Client: The target is a DUF427 domain-containing protein: MATAQWNGKIIASSDDTVVVEGNHYFPLDSVDPAVLTTTEHTSFCPWKGTANYYSLQVNGAENANAAWYYAEPKEAAAQIKGRVAFWKGVEITP

My starting minibinder is: GEEEEESEEERRRRRIYQRIQAILYERMMRMIRRLRAQGDEEGVRRVLRIFIRIMSSLSYRRP

Modelled complex:
């Protein structure tokens, strides 16, 4: 069971994460939808493709672009399609 | 885009890592294309699994 926590709240919990490059990729339905807001930020990974981002809203605070996902990953990253990973101070407990 | 939290050294390390990722990925794709041309789909799956194992063994904690 892996969990993601930020600003005093567990925002995701799943026993079905995929680990790639040390990042836990959570099923989207395991993430509290109330904490996610969409952003226009994107980034590119040579082997995964284009990442889209969410900001987190927790207990009145915002963590901008602190979550990412790949909507249309390249073939080698097919297993993380649509899953959500976290950085920028989000604590992961494996 | 400019990131306030990323130092110049962190940026340089990120760019080096991304170049390595691109080289490994291109090499993998060359192998896959050859295997597919030979009809060897089992070989394709094996190459993909090896690539994923390599990438999963790295610690890069970024998108």
């Amino acid at each position: 069971m892996a969990t993601a926590q930020w600003n005093g709240k567990i925002i995701a919990s799943s026993d079905d994460t995929v680990v790639v490059e040390g990042n836990h990729y959570f099923p989207l339905d395991s993430v509290d939808p109330a904490v996610l807001t969409t952003t226009e930020h994107t980034s590119f990974c040579p082997w995964k493709g284009t990442a889209n981002y969410y900001s987190l809203q927790v207990n009145g605070a915002e963590n901008a672009n602190a979550a990412w996902y790949y909507a249309e990953p390249k073939e080698a990253a097919a297993q993380i399609k649509g899953r959500v990973a976290f950085w920028k101070g989000v604590e992961i407990t494996p | 885009g400019e990131e306030e939290e990323e130092s110049e050294e962190e940026r340089r390390r990120r760019r080096i890592y991304q170049r390595i990722q691109a080289i490994l990925y291109e090499r993998m794709m060359r192998m896959i294309r050859r295997l597919r041309a030979q009809g060897d789909e089992e070989g394709v799956r094996r190459v993909l699994r090896i690539f994923i194992r390599i990438m999963s063994s790295l610690s890069y904690r970024r998108p």

Consultant: However plausible, the structures and binding effects here are predictions, not measurements.

Client: What does Y to H at binder position 25 do?

Consultant: It is predicted to be beneficial, and becomes the baseline. In helix 1, the tyrosine lies against target W47 and K74, while histidine touches only W47. A smaller ring may fit better there.

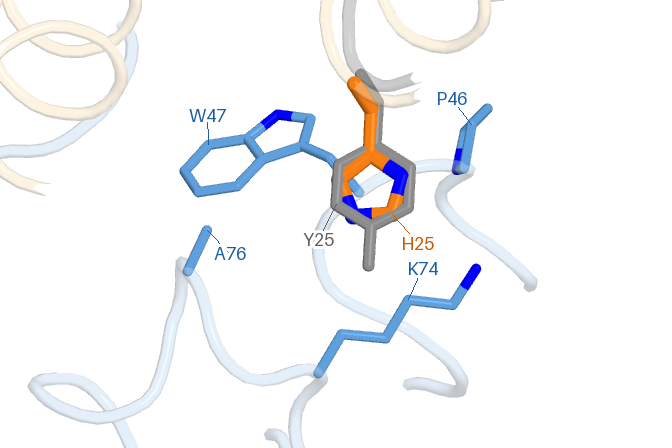
Y to H at position 25, with the old side chain gray, the new one orange, and target P46, W47, K74 and A76 blue. In every panel, a dashed line is a polar contact in that particular model; only those that persist from model to model count as bonds in the text.

Client: And Y to E at position 17, R to K at 36 and I to E at 52?

Consultant: Predicted binding is far weaker, with no reliable pose. In the baseline, Y17 hydrogen-bonds to target E21, R36 pairs with target E75, and I52 rests on target W47 and A76. Placing acids beside a glutamate and a nonpolar patch plausibly hurts.

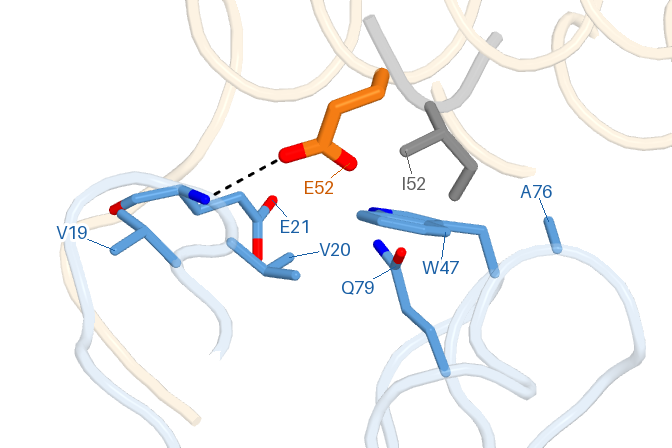
I to E at position 52, near target W47 and A76.

Client: What about Q to H at position 18?

Consultant: It is predicted to be deleterious. Both side chains reach target P46 from helix 1, and binder P63 gains a hydrogen bond to target K48, so the contacts don't explain it.

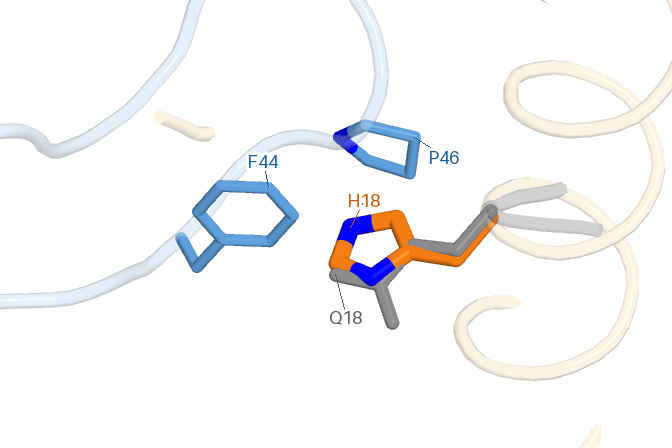
Q to H at position 18, near target F44 and P46.

Client: M to F at position 55, S to T at 56 and R to Y at 62?

Consultant: Predicted binding is weaker. F55 and Y62 still meet target W47 and W87, and T56 touches target V20, but hydrogen bonds to target V19, E21 and N23 disappear. The bulkier residues may displace the end of helix 2 and the tail beyond it.

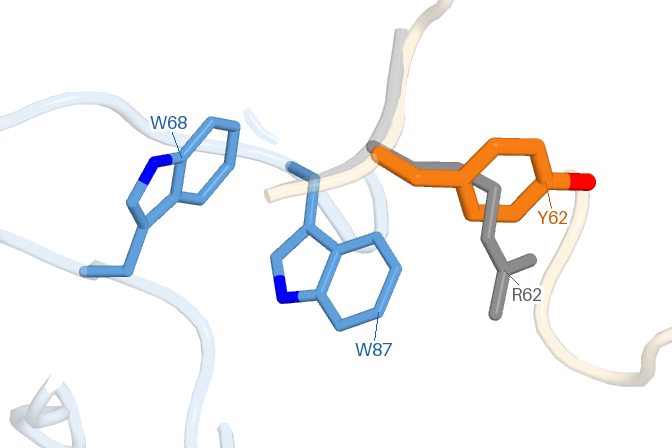
R to Y at position 62, near target W68 and W87.

Client: Q to N at position 18, with L to F at both 48 and 58?

Consultant: Together they are predicted to be deleterious. N18 keeps target P46, and F48 keeps target E75 and A76. However, position 58 loses its backbone hydrogen bond with target G22, and binder Y17 and M28 disengage, which may account for the drop.

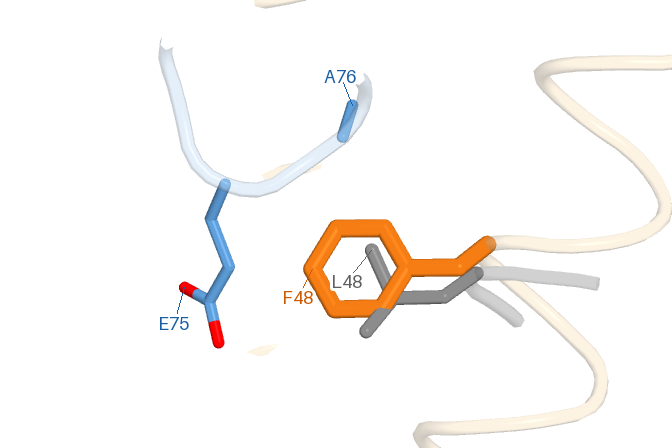
L to F at position 48, near target E75 and A76.

Client: Y to R at position 17, Q to H at 18 and I to V at 52?

Consultant: Predicted binding is stronger, and all three enter the baseline. R17 turns a hydrogen bond with target E21 into a salt bridge. H18 stays on target P46, and V52 on target W47 and A76, while binder S56 switches its hydrogen bond from target V19 to E21. Since H18 alone is unfavorable, the gain probably involves the new charge or the smaller valine.

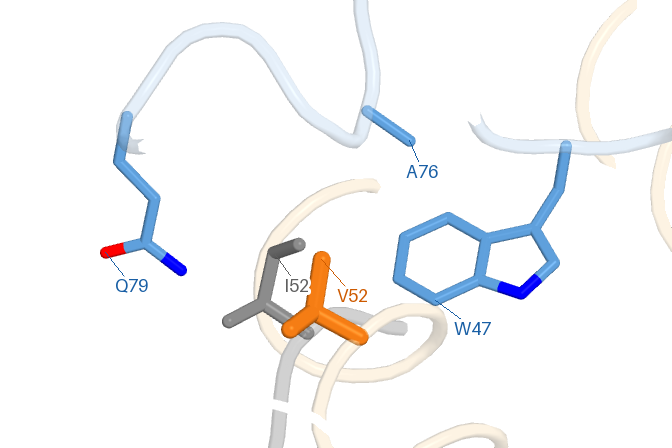
I to V at position 52, near target W47, A76 and Q79.

Client: How does E to D at position 3 fare?

Consultant: It is predicted to be neutral, and isn't kept. Neither acid holds a steady target contact from this loop.

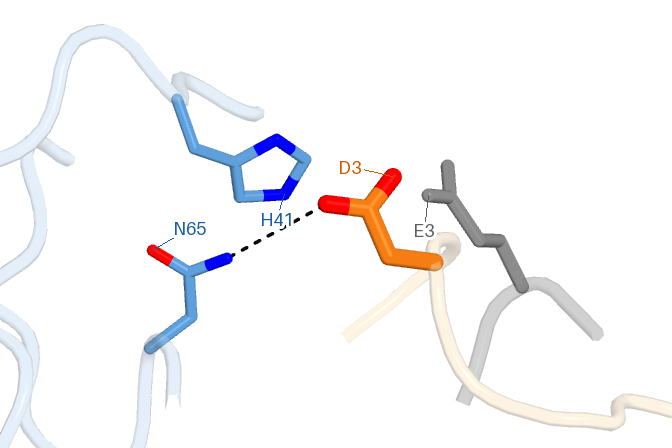
E to D at position 3, with target H41 and N65.

Client: M to R at position 55, R to L at 61 and R to N at 62?

Consultant: Predicted binding is much weaker, and the mutant can't be placed confidently. The original residues touch target W47, G22 and W87 respectively. Replacing nonpolar methionine with a charge is one suspect, though nothing isolates it.

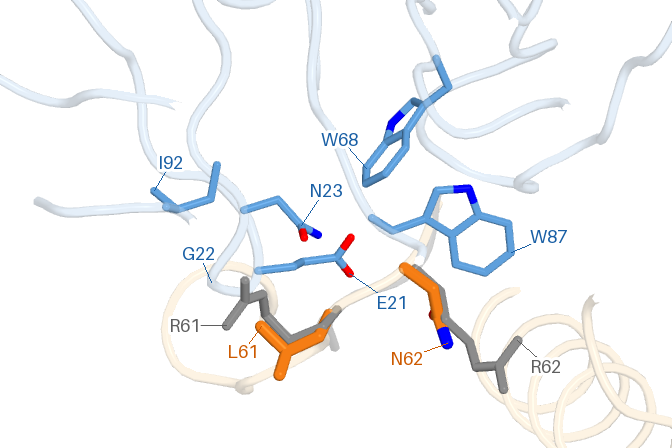
R to L at position 61 and R to N at 62, near target G22, N23 and W87.

Client: E to M at position 2, F to D at 51 and Y to H at 60?

Consultant: These are predicted to be strongly deleterious, leaving the pose uncertain. In the baseline, E2 pairs with target K88, F51 covers target W47 and A76, and Y60's backbone bonds to target E21 and N23. Burying aspartate in place of phenylalanine seems the likeliest cost.

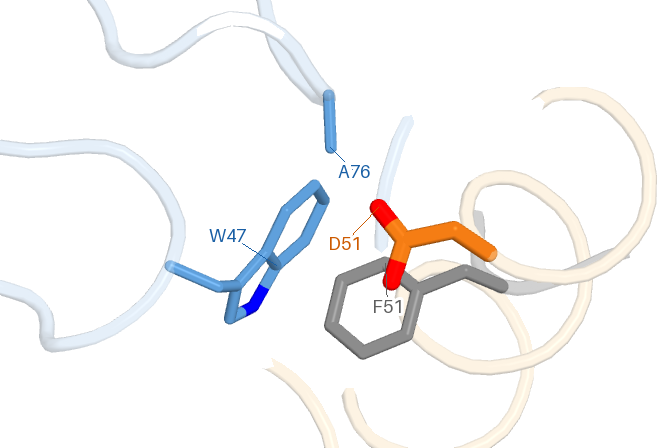
F to D at position 51, overlaid on the baseline pose near target W47 and A76.

Client: What happens with Q to A at position 21?

Consultant: Predicted binding is weaker. From helix 1, glutamine spans target P46 and W47. Alanine keeps only P46, suggesting that the extra reach matters.

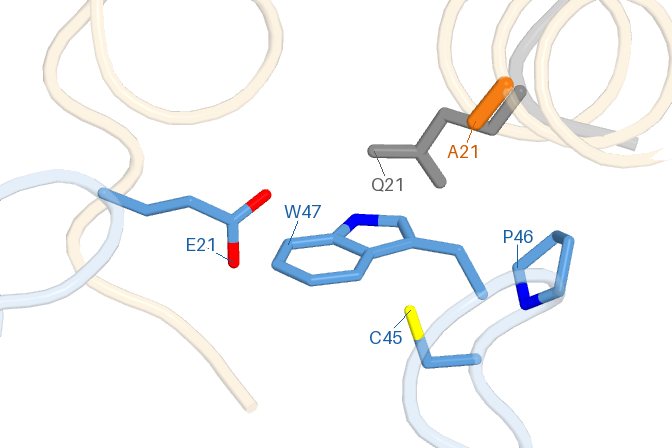
Q to A at position 21, near target P46 and W47.

Client: H to Q at position 25, E to R at 26 and R to A at 61?

Consultant: The combination is predicted to be deleterious. Q25 retains target W47, position 26 still has no steady partner, and A61 trades packing on target G22 for a backbone bond with target E21. Binder R17 loses its salt bridge and Y60 its backbone bonds, perhaps outweighing the tail's new contacts.

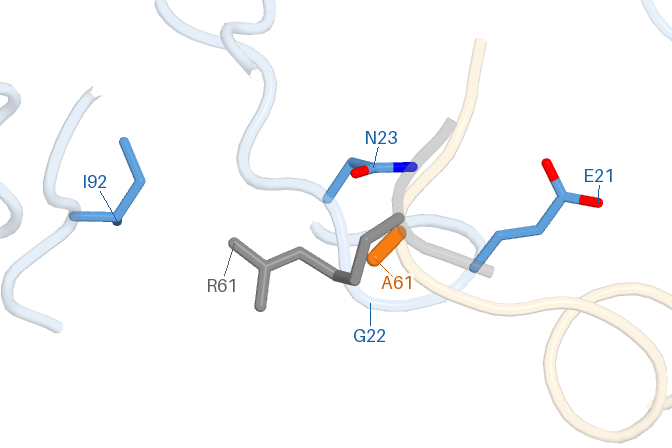
R to A at position 61, near target E21, G22 and N23.

Client: And E to A at position 2?

Consultant: Predicted binding is about the same, so the baseline stands. This loop's salt bridge to target K88 disappears, and seems dispensable.

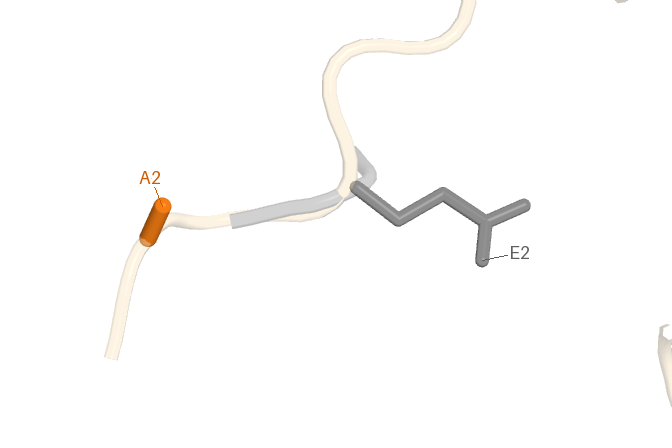
E to A at position 2, with the old binder overlaid on the new pose and no target residue close enough to draw.

Client: L to A at position 48, F to L at 51 and L to K at 58?

Consultant: Predicted binding is far weaker, without a dependable pose. In helix 2, L48 and F51 together cover target W47, E75 and A76, while L58 only grazes target E21. Shrinking the first two probably leaves that patch underfilled.

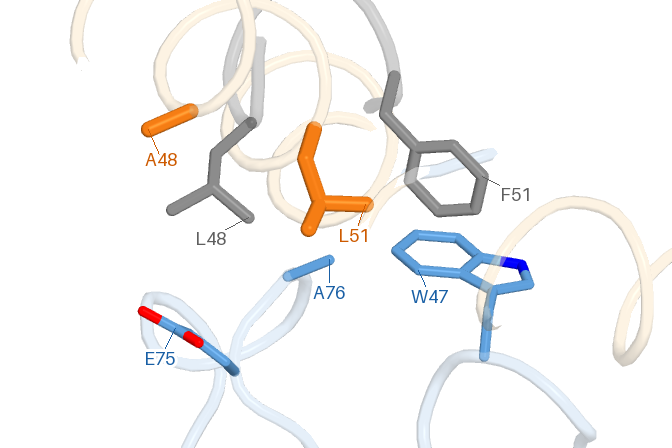
L to A at position 48 and F to L at 51, overlaid on the baseline pose near target W47, E75 and A76.

Client: What about Q to L at position 21?

Consultant: It is predicted to be deleterious. Leucine keeps both target P46 and W47, though binder R61 slips off target G22. Reach alone therefore seems insufficient, and glutamine's shape or polarity may count too.

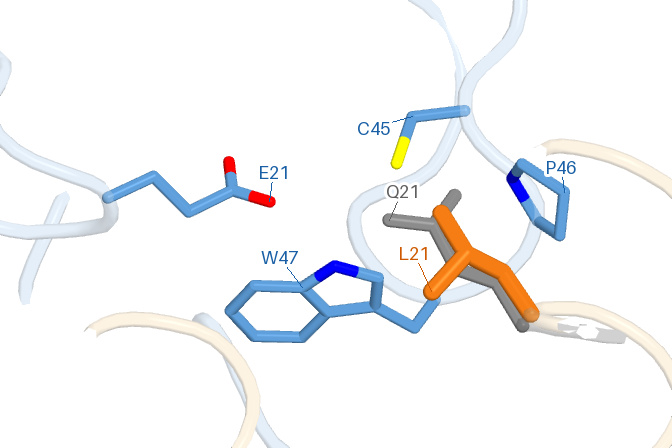
Q to L at position 21, near target E21, P46 and W47.

Client: F to W at position 51, S to T at 59 and R to Y at 61?

Consultant: Predicted binding is much weaker. W51 keeps target W47 and A76, T59 still brushes target E21, and Y61 keeps target G22. But binder V52 leaves target A76, and binder S56 loses its bond to target E21. The larger ring at 51 may nudge helix 2 aside.

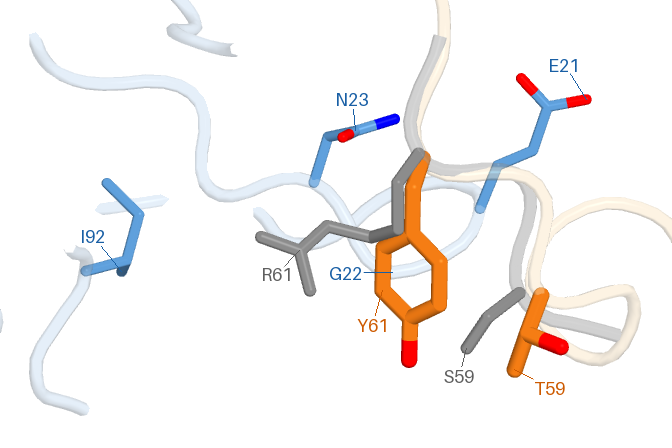
R to Y at position 61 and S to T at 59, near target E21 and G22.

Client: M to L at position 55, L to N at 58 and P to D at 63?

Consultant: They are predicted to be strongly deleterious, and no trustworthy pose emerges. In the baseline, M55 meets target W47, L58 makes little contact, and P63 nestles among target Y53, W68 and W87. Those aromatic rings would likely suit aspartate poorly.

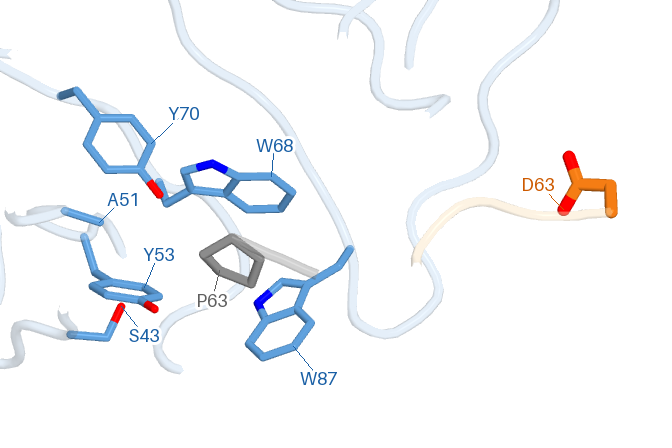
P to D at position 63, overlaid on the baseline pose near target Y53, W68 and W87.

Client: How about E to P at position 4?

Consultant: It is predicted to be beneficial, and joins the baseline. Glutamate has no steady contact, and proline merely skims target H41. Binder S56, S59 and Y60 gain packing on target E21 and G22, although binder R17's salt bridge is among the contacts lost. Proline may stiffen its loop, but the cause is unclear.

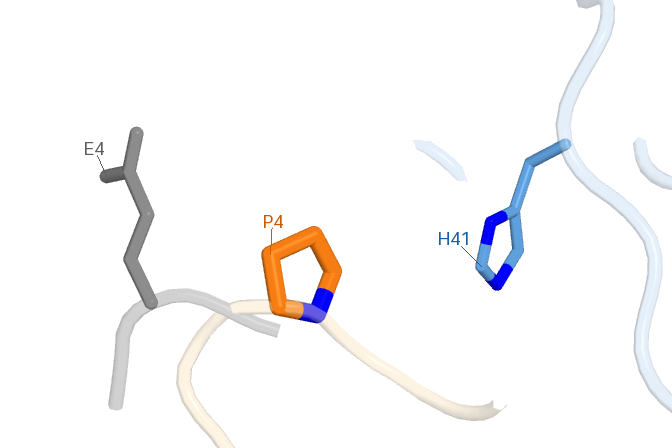
E to P at position 4, with the old binder overlaid on the new pose near target H41.

Client: And R to A at position 61 by itself?

Consultant: It is predicted to be neutral, and isn't adopted. Packing on target G22 goes, but the backbone bond with target E21 survives, suggesting that the long side chain adds little.

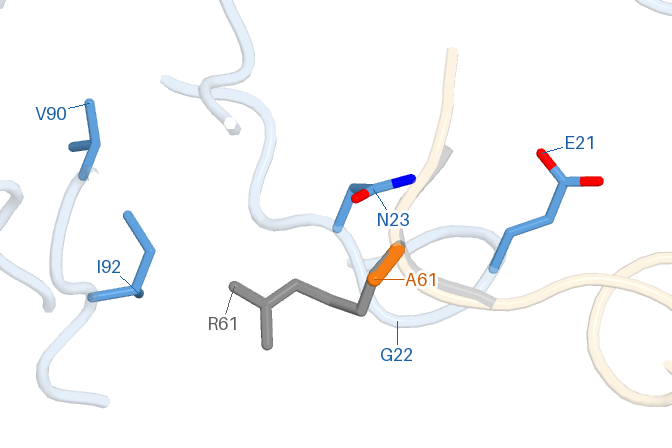
R to A at position 61, near target E21, G22 and I92.

Client: Which design is best overall?

Consultant: The one carrying P4, R17, H18, H25 and V52, with a confidently modelled interface and far stronger predicted binding than the start: GEEPEESEEERRRRRIRHRIQAILHERMMRMIRRLRAQGDEEGVRRVLRIFVRIMSSLSYRRP

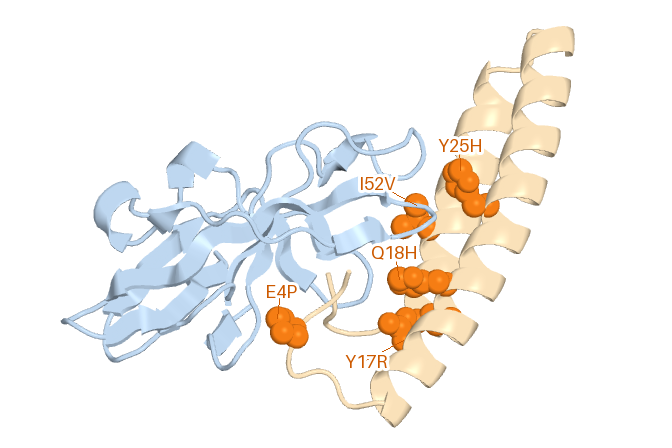
The final complex, with the target pale blue, the binder pale orange and the changed side chains as orange spheres.

Client: So what does this target want from a binder?

Consultant: The predictions favor nonpolar cover for target W47 and A76, supplied by binder L48, F51, V52 and M55. Beside target P46 and W47, they prefer glutamine at binder position 21 to alanine or leucine, and histidine at 25 to tyrosine. They also favor hydrogen bonds from binder S56 and the tail's backbone along target E21 to N23, with binder P63 among target Y53, W68 and W87. Proline is preferred at binder position 4, while 2, 3 and 61 tolerate some change.

Mutants with charges at 51, 52, 55 or 63, or resized side chains at 48 and 51, all have weaker predicted binding. Those changes look best avoided, though each appears only alongside other mutations.